# Mutating an antibody against a Pam3 gp18 plug domain

The target was a bacterial protein containing a cyanophage baseplate Pam3 plug gp18 domain, and the binder was an antibody Fv.

Target sequence: MQIIPFKEPAQWQEQIELDNQTFVLSFRWNAMNEYWVMDILTRDLVPIILGIKVVANYNLTSQYVNDGKPTGDIVCQNIIGGEGKIQRLDMGEVTELIYYSLGEFA

Starting design: VH: QVQLQQPGAELVKPGASVKMSCKASGYTKSYSLDTWVKQRPGQGLEWIGDIYTKRGTPNYNEKFKSKATLTVDTSSSTAYMQLRSLTSEDSAVYYCARLLVGKRYSENIEEYWGQGTSVTVSS VL: DIVLTQSPVSLAVSLGQRATISCRASESVIIVYVAYMYWYQQKPGQAPKLLIYRESNLASGIPARFSGSGSRTDFTLTIHPVEADDVATYYCQQRLNGRNTFGGGTKLEIK

Here is the predicted structure of the unmutated complex.
Amino acid sequence: MQIIPFKEPAQWQEQIELDNQTFVLSFRWNAMNEYWVMDILTRDLVPIILGIKVVANYNLTSQYVNDGKPTGDIVCQNIIGGEGKIQRLDMGEVTELIYYSLGEFA
Amino acid sequence: QVQLQQPGAELVKPGASVKMSCKASGYTKSYSLDTWVKQRPGQGLEWIGDIYTKRGTPNYNEKFKSKATLTVDTSSSTAYMQLRSLTSEDSAVYYCARLLVGKRYSENIEEYWGQGTSVTVSS
Amino acid sequence: DIVLTQSPVSLAVSLGQRATISCRASESVIIVYVAYMYWYQQKPGQAPKLLIYRESNLASGIPARFSGSGSRTDFTLTIHPVEADDVATYYCQQRLNGRNTFGGGTKLEIK
């Protein structure tokens, strides 16, 4: 498994290697509805999956069949067993983004 | 070396209320999930509820929702539980536990327990 | 609520042998790949002490002779080798979705 870094700004992006393939993850806080949104793009910023709602204790990518998506799972994991709603600054305190490679837990 | 200090014993009358404290001694982090647990003599552990100190919003076991009130005072690092309308069934040891927040998923958990408050309700 | 059923209710194990304590959940306590299953040791007159968190992770200061394992609904605490200091009652706990429950406990004695 691999921990995906999370940052404090309400909007930011990062380049990351997932299973030896490069992706760009873009994050923005939806202040009106109070949740994080994640986009997955190629190295060249070509959209793969847009508008993923970040929900605690949920596999964020398993429902998508888009070509070029990461082969593993991006999971938002609650580390303390609290409620599933995420406040803007809770990431890295009560929740974390984790990448699991395909078949890592058979 | 972090210890949670709880009052050792409380003797109370039926129908009364009791408010007990859980105070950290030594170094503590800014935020925690503070949990309360009931144990009657010779019986197992029963979860009452918890409270995340950053937001102060409690989360209750439905069984205890009308019995217990959880609060925190972050300036003193003290959690409180108030039990109301006491009956003999409320006679038990009540533990507090504090789970420190801000740990990464890959780091060891930090969870501390008080030694418990023995509540005796005289009938 | 998720009901946790521990077995056996009590067991006696010789020093140096293996003790195995089971905890069965009425529903899965796994979200994706993480089981929110916890194990506690409680000695008479003392507070519970965390041994294992999230199924198999050893809490700080706990000897490696304690281990946790499991799948979907069936979880096991293993103590090997058993030492005299291990005489206690052991509880499983689940922490799924903020609705915590404990197992009924298992008493370990030295044979």

Residues are numbered sequentially along each chain, without an antibody numbering scheme. All structures and outcomes here are computed predictions, with no affinity measurements behind them.

The starting design gripped the target with both chains. Light-chain CDR-L1 lay across the target's strands, with Y33 against D73, Y100 and F105, and Y36 hydrogen-bonded to N57, Q77 and N78. Heavy-chain L33, L99 and V101 gathered around target loop residue I80. Heavy-chain K54, R55 and R104 formed salt bridges with target E93, D90 and E96, respectively.

Each design was made from the best so far, called the template, and replaced it only if predicted to bind better.

## Design 1

Heavy-chain V101P likely weakened engagement with the target. In CDR-H3, V101 had rested against target I80 and E93, next to the backbone hydrogen bond from heavy-chain G102 to E93. The variant could not be placed reliably. Proline restricts the backbone and may have bent this stretch out of register.

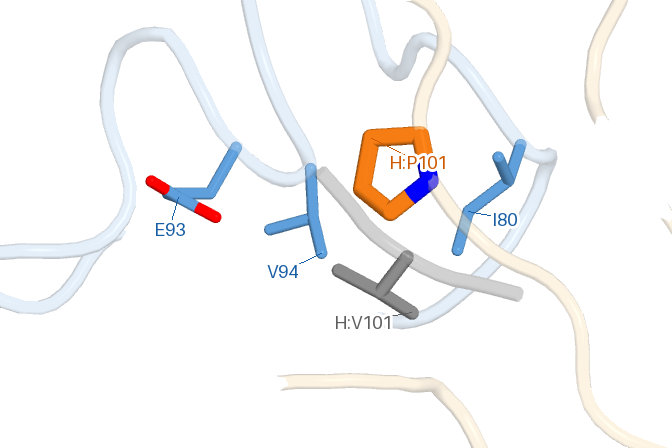
Heavy-chain V101P near target I80, E93 and V94, with the old side chain gray, the new one orange and target residues blue, as in all close-ups. The close-ups each come from a single predicted structure, whose polar contacts are dashed; the text counts only contacts that most of the models share.

## Design 2

Relative to the template, heavy-chain S106K with light-chain I31L/V32R/Y33N was predicted to bind far worse. S106 had only grazed target I3, but the light-chain trio had covered the strands: I31 at N57 and Q77, V32 at N59 and V75, and Y33 at D73, Y100 and F105. No dependable pose emerged. Adding charge and removing a ring plausibly spoiled this packing, though no single mutation could be blamed.

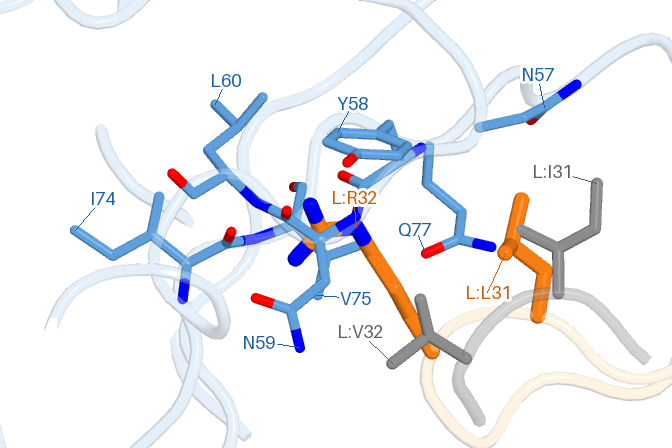
Light-chain V32R and I31L near target N57, N59, V75 and Q77, with the variant laid onto the template's pose.

## Design 3

After heavy-chain L99F/G102Y/S106N and light-chain G98H, the interface was plausibly less stable. L99 had touched target I80, and S106 had brushed I3. Heavy-chain G102 and light-chain G98 had bonded backbone to backbone with target E93 and G81, respectively. Such close approaches may leave little room for rings, but the new pose was too uncertain to tell.

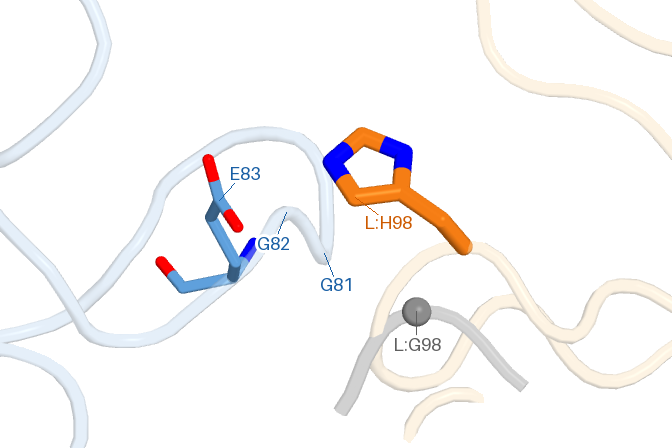
Light-chain G98H beside target G81, G82 and E83.

## Design 4

Heavy-chain R55N with light-chain Y33F/V34S/R54F was expected to weaken the complex greatly. The mutations removed R55's salt bridge to target D90, Y33's hydroxyl near D73, and some of V34's nonpolar bulk against Q77. R54 had only skimmed I79. Without a trustworthy pose, these effects could not be separated.

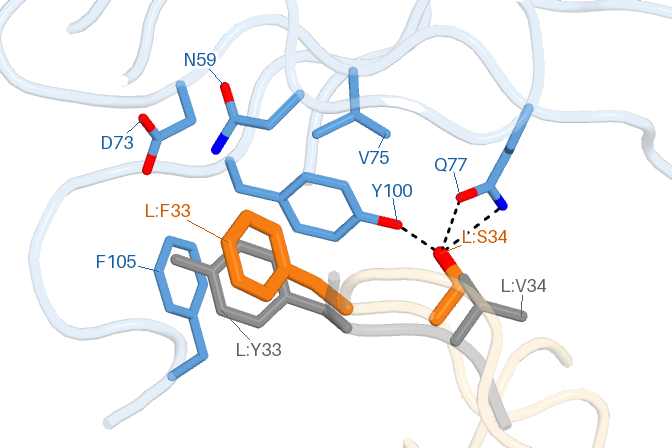
Light-chain Y33F and V34S near target D73, Q77, Y100 and F105.

## Design 5

With light-chain I31H/Y36R/R95D, predicted binding deteriorated. I31 and Y36 had both engaged target N57 and Q77, and Y36 also bonded to the N78 backbone, while R95 lay at the margin near G81. The variant's placement was unresolved. Flexible arginine may be a poor substitute for a ring that holds a hydroxyl among several polar partners.

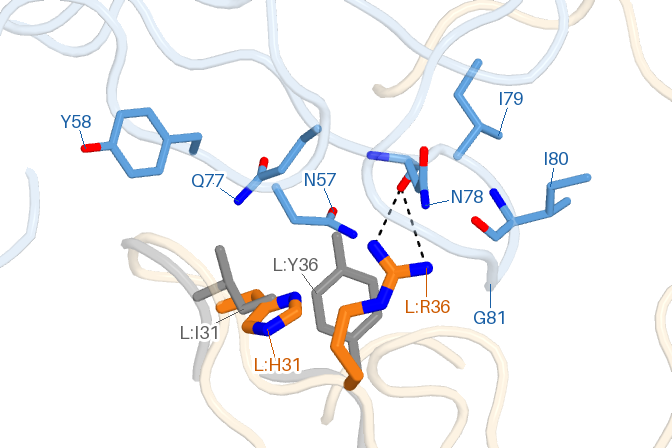
Light-chain Y36R and I31H near target N57, Q77 and N78.

## Design 6

Engagement likely faded with heavy-chain Y105R and light-chain V34M/Y36R. Y105 had leaned on target M1 and I98 and bonded through its backbone to E96, while V34 and Y36 met Q77. No convincing pose was found. Sharing Y36R with design 5 cast suspicion on that mutation without isolating it.

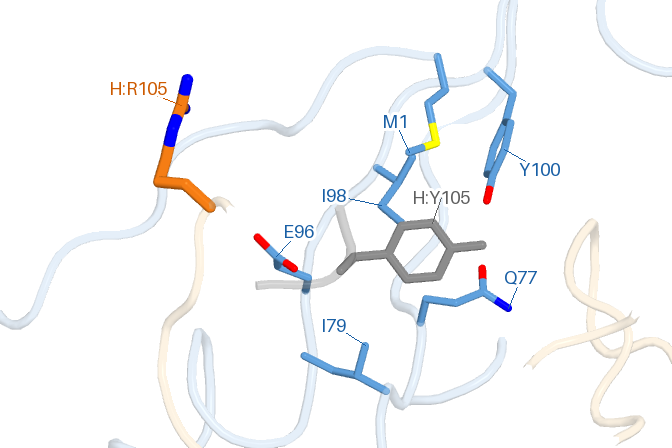
Heavy-chain Y105R near target M1, E96 and I98, with the variant laid onto the template's pose.

## Design 7

Light-chain N97D was predicted to bind about as well as the template. This CDR-L3 residue had grazed target N57, G81 and G82, and aspartate stayed similarly peripheral, near N57 and G82 through G84. A like-sized side chain apparently fitted despite its charge.

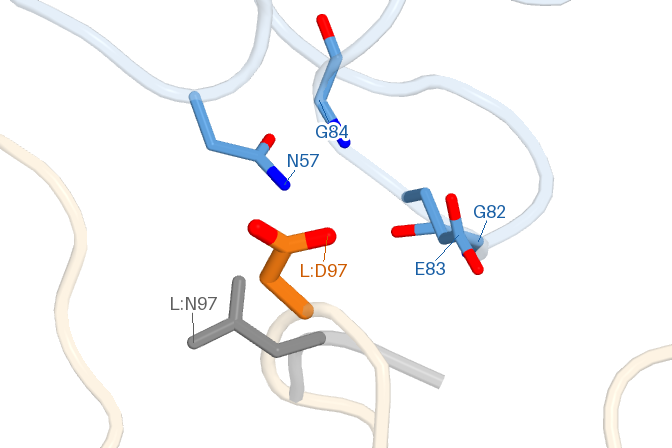
Light-chain N97D near target N57, G82, E83 and G84.

## Design 8

The interface after light-chain N97R was plausibly less stable. Asparagine's light contacts with target N57, G81 and G82 gave way to an uncertain pose. Since aspartate was tolerated, arginine's length or positive charge may have been the difficulty.

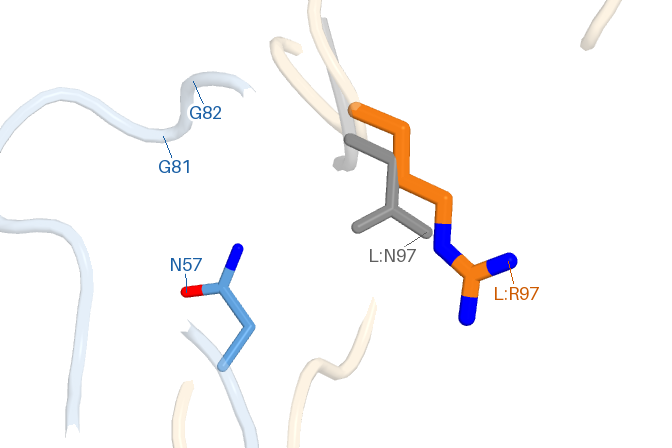
Light-chain N97R near target N57, G81 and G82.

## Design 9

Light-chain V34I was expected to leave the complex about as strong. Isoleucine sat against target Q77 as valine had, so its extra carbon found no new partner. Elsewhere, heavy-chain K54 gained a hydrogen bond to the target L89 backbone, while light-chain V32 left N59.

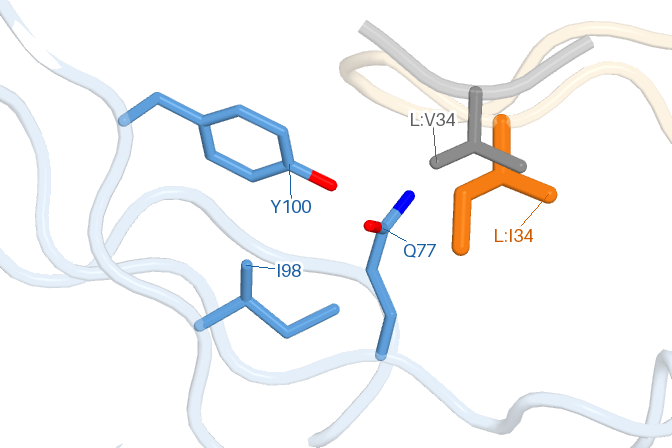
Light-chain V34I near target Q77, I98 and Y100.

## Design 10

With light-chain Y33L, predicted binding deteriorated sharply, and no reliable pose remained. Tyrosine had hydrogen-bonded to target D73 while nestling against Y100 and F105. Leucine has neither hydroxyl nor aromatic face. This lone mutation suggested that replacing Y33 also contributed to the large losses in designs 2 and 4.

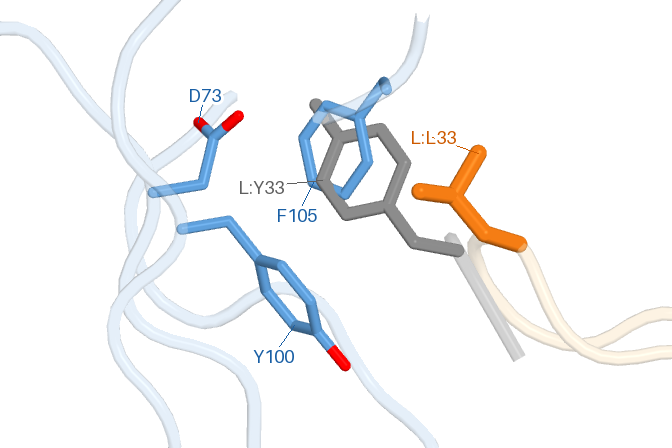
Light-chain Y33L near target D73, Y100 and F105.

## Design 11

Light-chain V34M likely strengthened engagement, and this design became the template. Methionine lay against target Q77 just as valine had. Meanwhile heavy-chain R104 and Y105 lost their bonds to E96, and Y105 left I98, so the contacts did not explain the gain. A longer, unbranched side chain may simply fit better than valine or isoleucine. In design 6, the accompanying mutations had presumably masked this benefit.

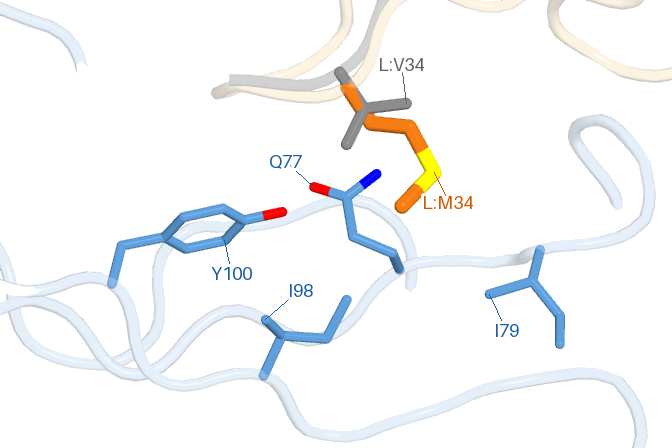
Light-chain V34M near target Q77, I79, I98 and Y100.

## Design 12

Heavy-chain R55Y/L100V with light-chain R95K/L96V was predicted to bind better than the template, and all four mutations were carried forward. In CDR-H2, Y55 traded arginine's salt bridge with target D90 for packing and a hydrogen bond, while staying against Q87. Light-chain K95 gained a backbone bond to target G82 as light-chain G98 lost its own to G81. Heavy-chain position 100 and light-chain position 96 had no steady target contact before or after.

Heavy-chain K54 also paired with target D90, while heavy-chain Y105 reached I79 and regained its E96 bond. The credit belonged to the set as a whole.

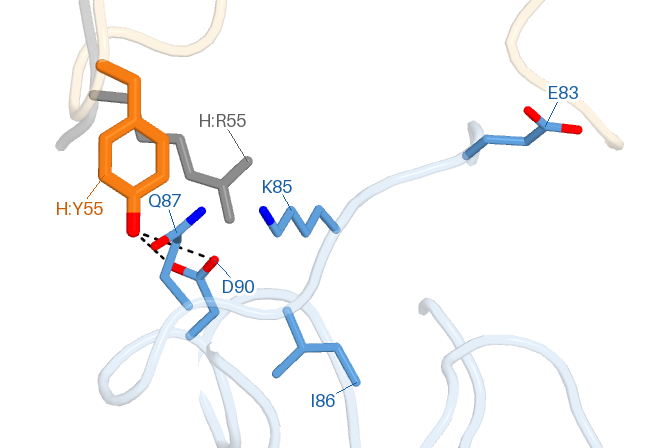
Heavy-chain R55Y near target Q87 and D90.

## Design 13

The interface after heavy-chain E107L was plausibly more stable, making this the new template. Glutamate in CDR-H3 had made no lasting contact, whereas leucine settled against target M1, I3, E96 and I98. It probably covered a largely hydrophobic patch while removing a negative charge near E96.

The surrounding heavy-chain contacts shifted too. Y31 replaced Y52 on target V94, V101 reached I79, R104 bonded to the F6 backbone, and K54 gave up its salt bridges.

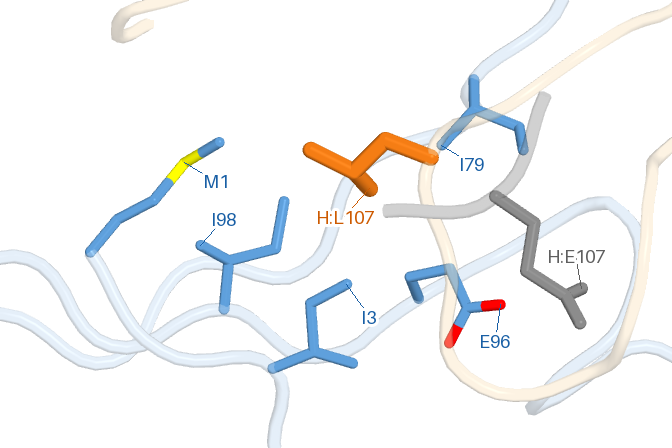
Heavy-chain E107L near target M1, I3, E96 and I98, with the old binder laid onto the new pose.

## Design 14

Heavy-chain T57D/Y105G with light-chain I31L was expected to strengthen the complex, and all entered the template. Y105 had by now moved to target P5 and F6. Glycine gave up those contacts but kept the backbone bond to E96, suggesting the ring was dispensable here. Light-chain L31 retained target N57 and Q77 and added G82, while neighboring V32 reached N57. Heavy-chain position 57 stayed clear of the target. Which mutation mattered most remained unknown.

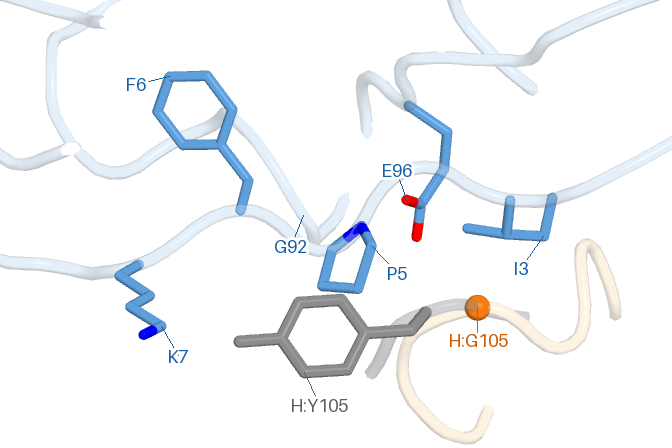
Heavy-chain Y105G near target P5, F6 and E96.

## Design 15

With heavy-chain L107R, predicted binding deteriorated. Arginine still touched target M1 and I3 but lost E96 and I98. Heavy-chain I109 left target I79, and light-chain Y36 lost its bond to Q77, although heavy-chain R104 gained a salt bridge to E8. Leucine had now outperformed both charges, suggesting that this site rewarded hydrophobic fit.

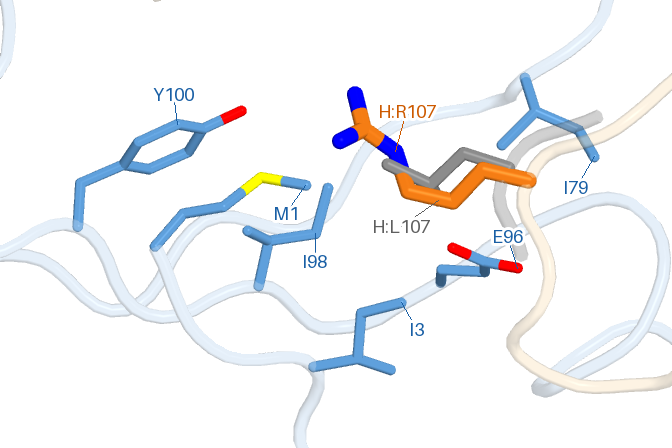
Heavy-chain L107R near target M1, I3, E96 and I98.

## Design 16

Engagement likely remained steady with heavy-chain S30P. Neither residue at this CDR-H1 position held a contact with the target, though neighboring Y31 gained a hydrogen bond to D90. Proline seemed tolerable here, away from the contact surface.

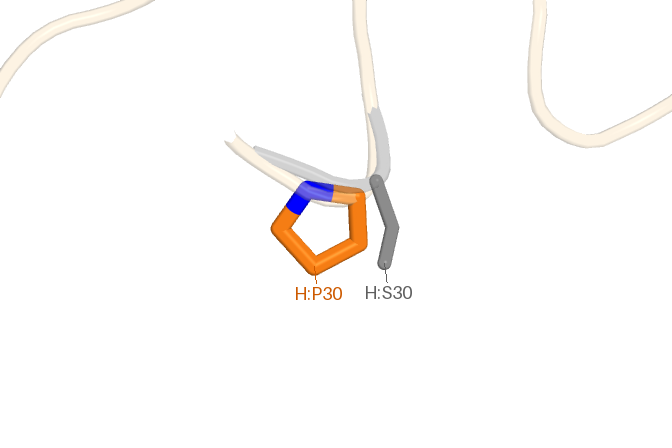
Heavy-chain S30P, with no target residue close enough to be drawn.

## Design 17

Heavy-chain Y55N was predicted to bind about the same as the template. Asparagine only brushed target Q87, losing tyrosine's packing there and its hydrogen bond to D90. Those contacts apparently contributed little in this template, which cautioned against crediting design 12 to R55Y alone.

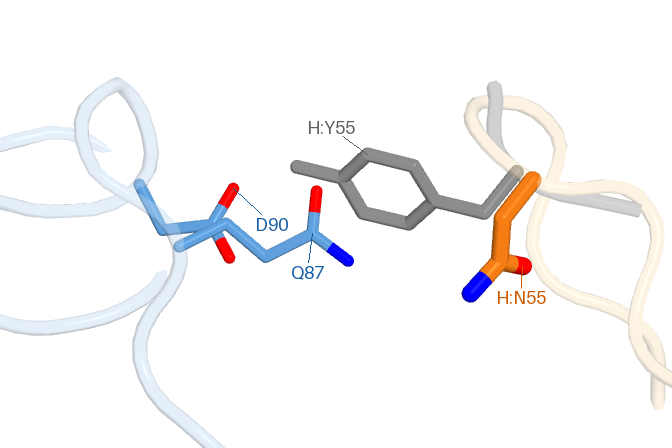
Heavy-chain Y55N near target Q87 and D90.

## The resulting antibody

Design 14 was the best overall, with a confidently modelled interface and far better predicted binding than the start. It carried heavy-chain R55Y/T57D/L100V/Y105G/E107L and light-chain I31L/V34M/R95K/L96V.

Final design: VH: QVQLQQPGAELVKPGASVKMSCKASGYTKSYSLDTWVKQRPGQGLEWIGDIYTKYGDPNYNEKFKSKATLTVDTSSSTAYMQLRSLTSEDSAVYYCARLVVGKRGSLNIEEYWGQGTSVTVSS VL: DIVLTQSPVSLAVSLGQRATISCRASESVILVYMAYMYWYQQKPGQAPKLLIYRESNLASGIPARFSGSGSRTDFTLTIHPVEADDVATYYCQQKVNGRNTFGGGTKLEIK

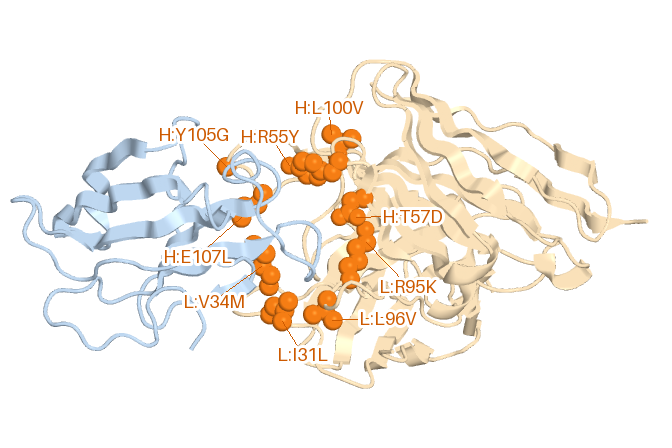
The whole final complex, with the target pale blue, the binder pale orange and side chains that differ from the start as orange spheres.

## What the predictions favor

On the target's strands, the predictions favored light-chain Y33, whose hydroxyl could reach D73 while its ring met Y100 and F105. Methionine was preferred at light-chain 34, against Q77. Nonpolar light-chain L31 and V32 and hydrogen-bonding Y36 completed the cover around N57 and Q77, though these were never tested singly.

The patch formed by target M1, I3 and I98 favored a hydrophobic residue, leucine, at heavy-chain 107. Heavy-chain L99, V101 and I109 supplied nonpolar contacts around target I79 and I80. The acidic loop was met by heavy-chain K29 and R104 at E93 and Y31 around L89 and D90, while heavy-chain 55 appeared permissive. Backbone bonds from heavy-chain G105 to target E96 and light-chain K95 to G82 also lined the final interface.

The predictions argued against replacing light-chain Y33, placing proline at heavy-chain 101, charging heavy-chain 107, or putting arginine at light-chain 97. More tentatively, since they appeared only in combinations, they disfavored arginine at light-chain 36 and bulky rings in place of heavy-chain G102 and light-chain G98.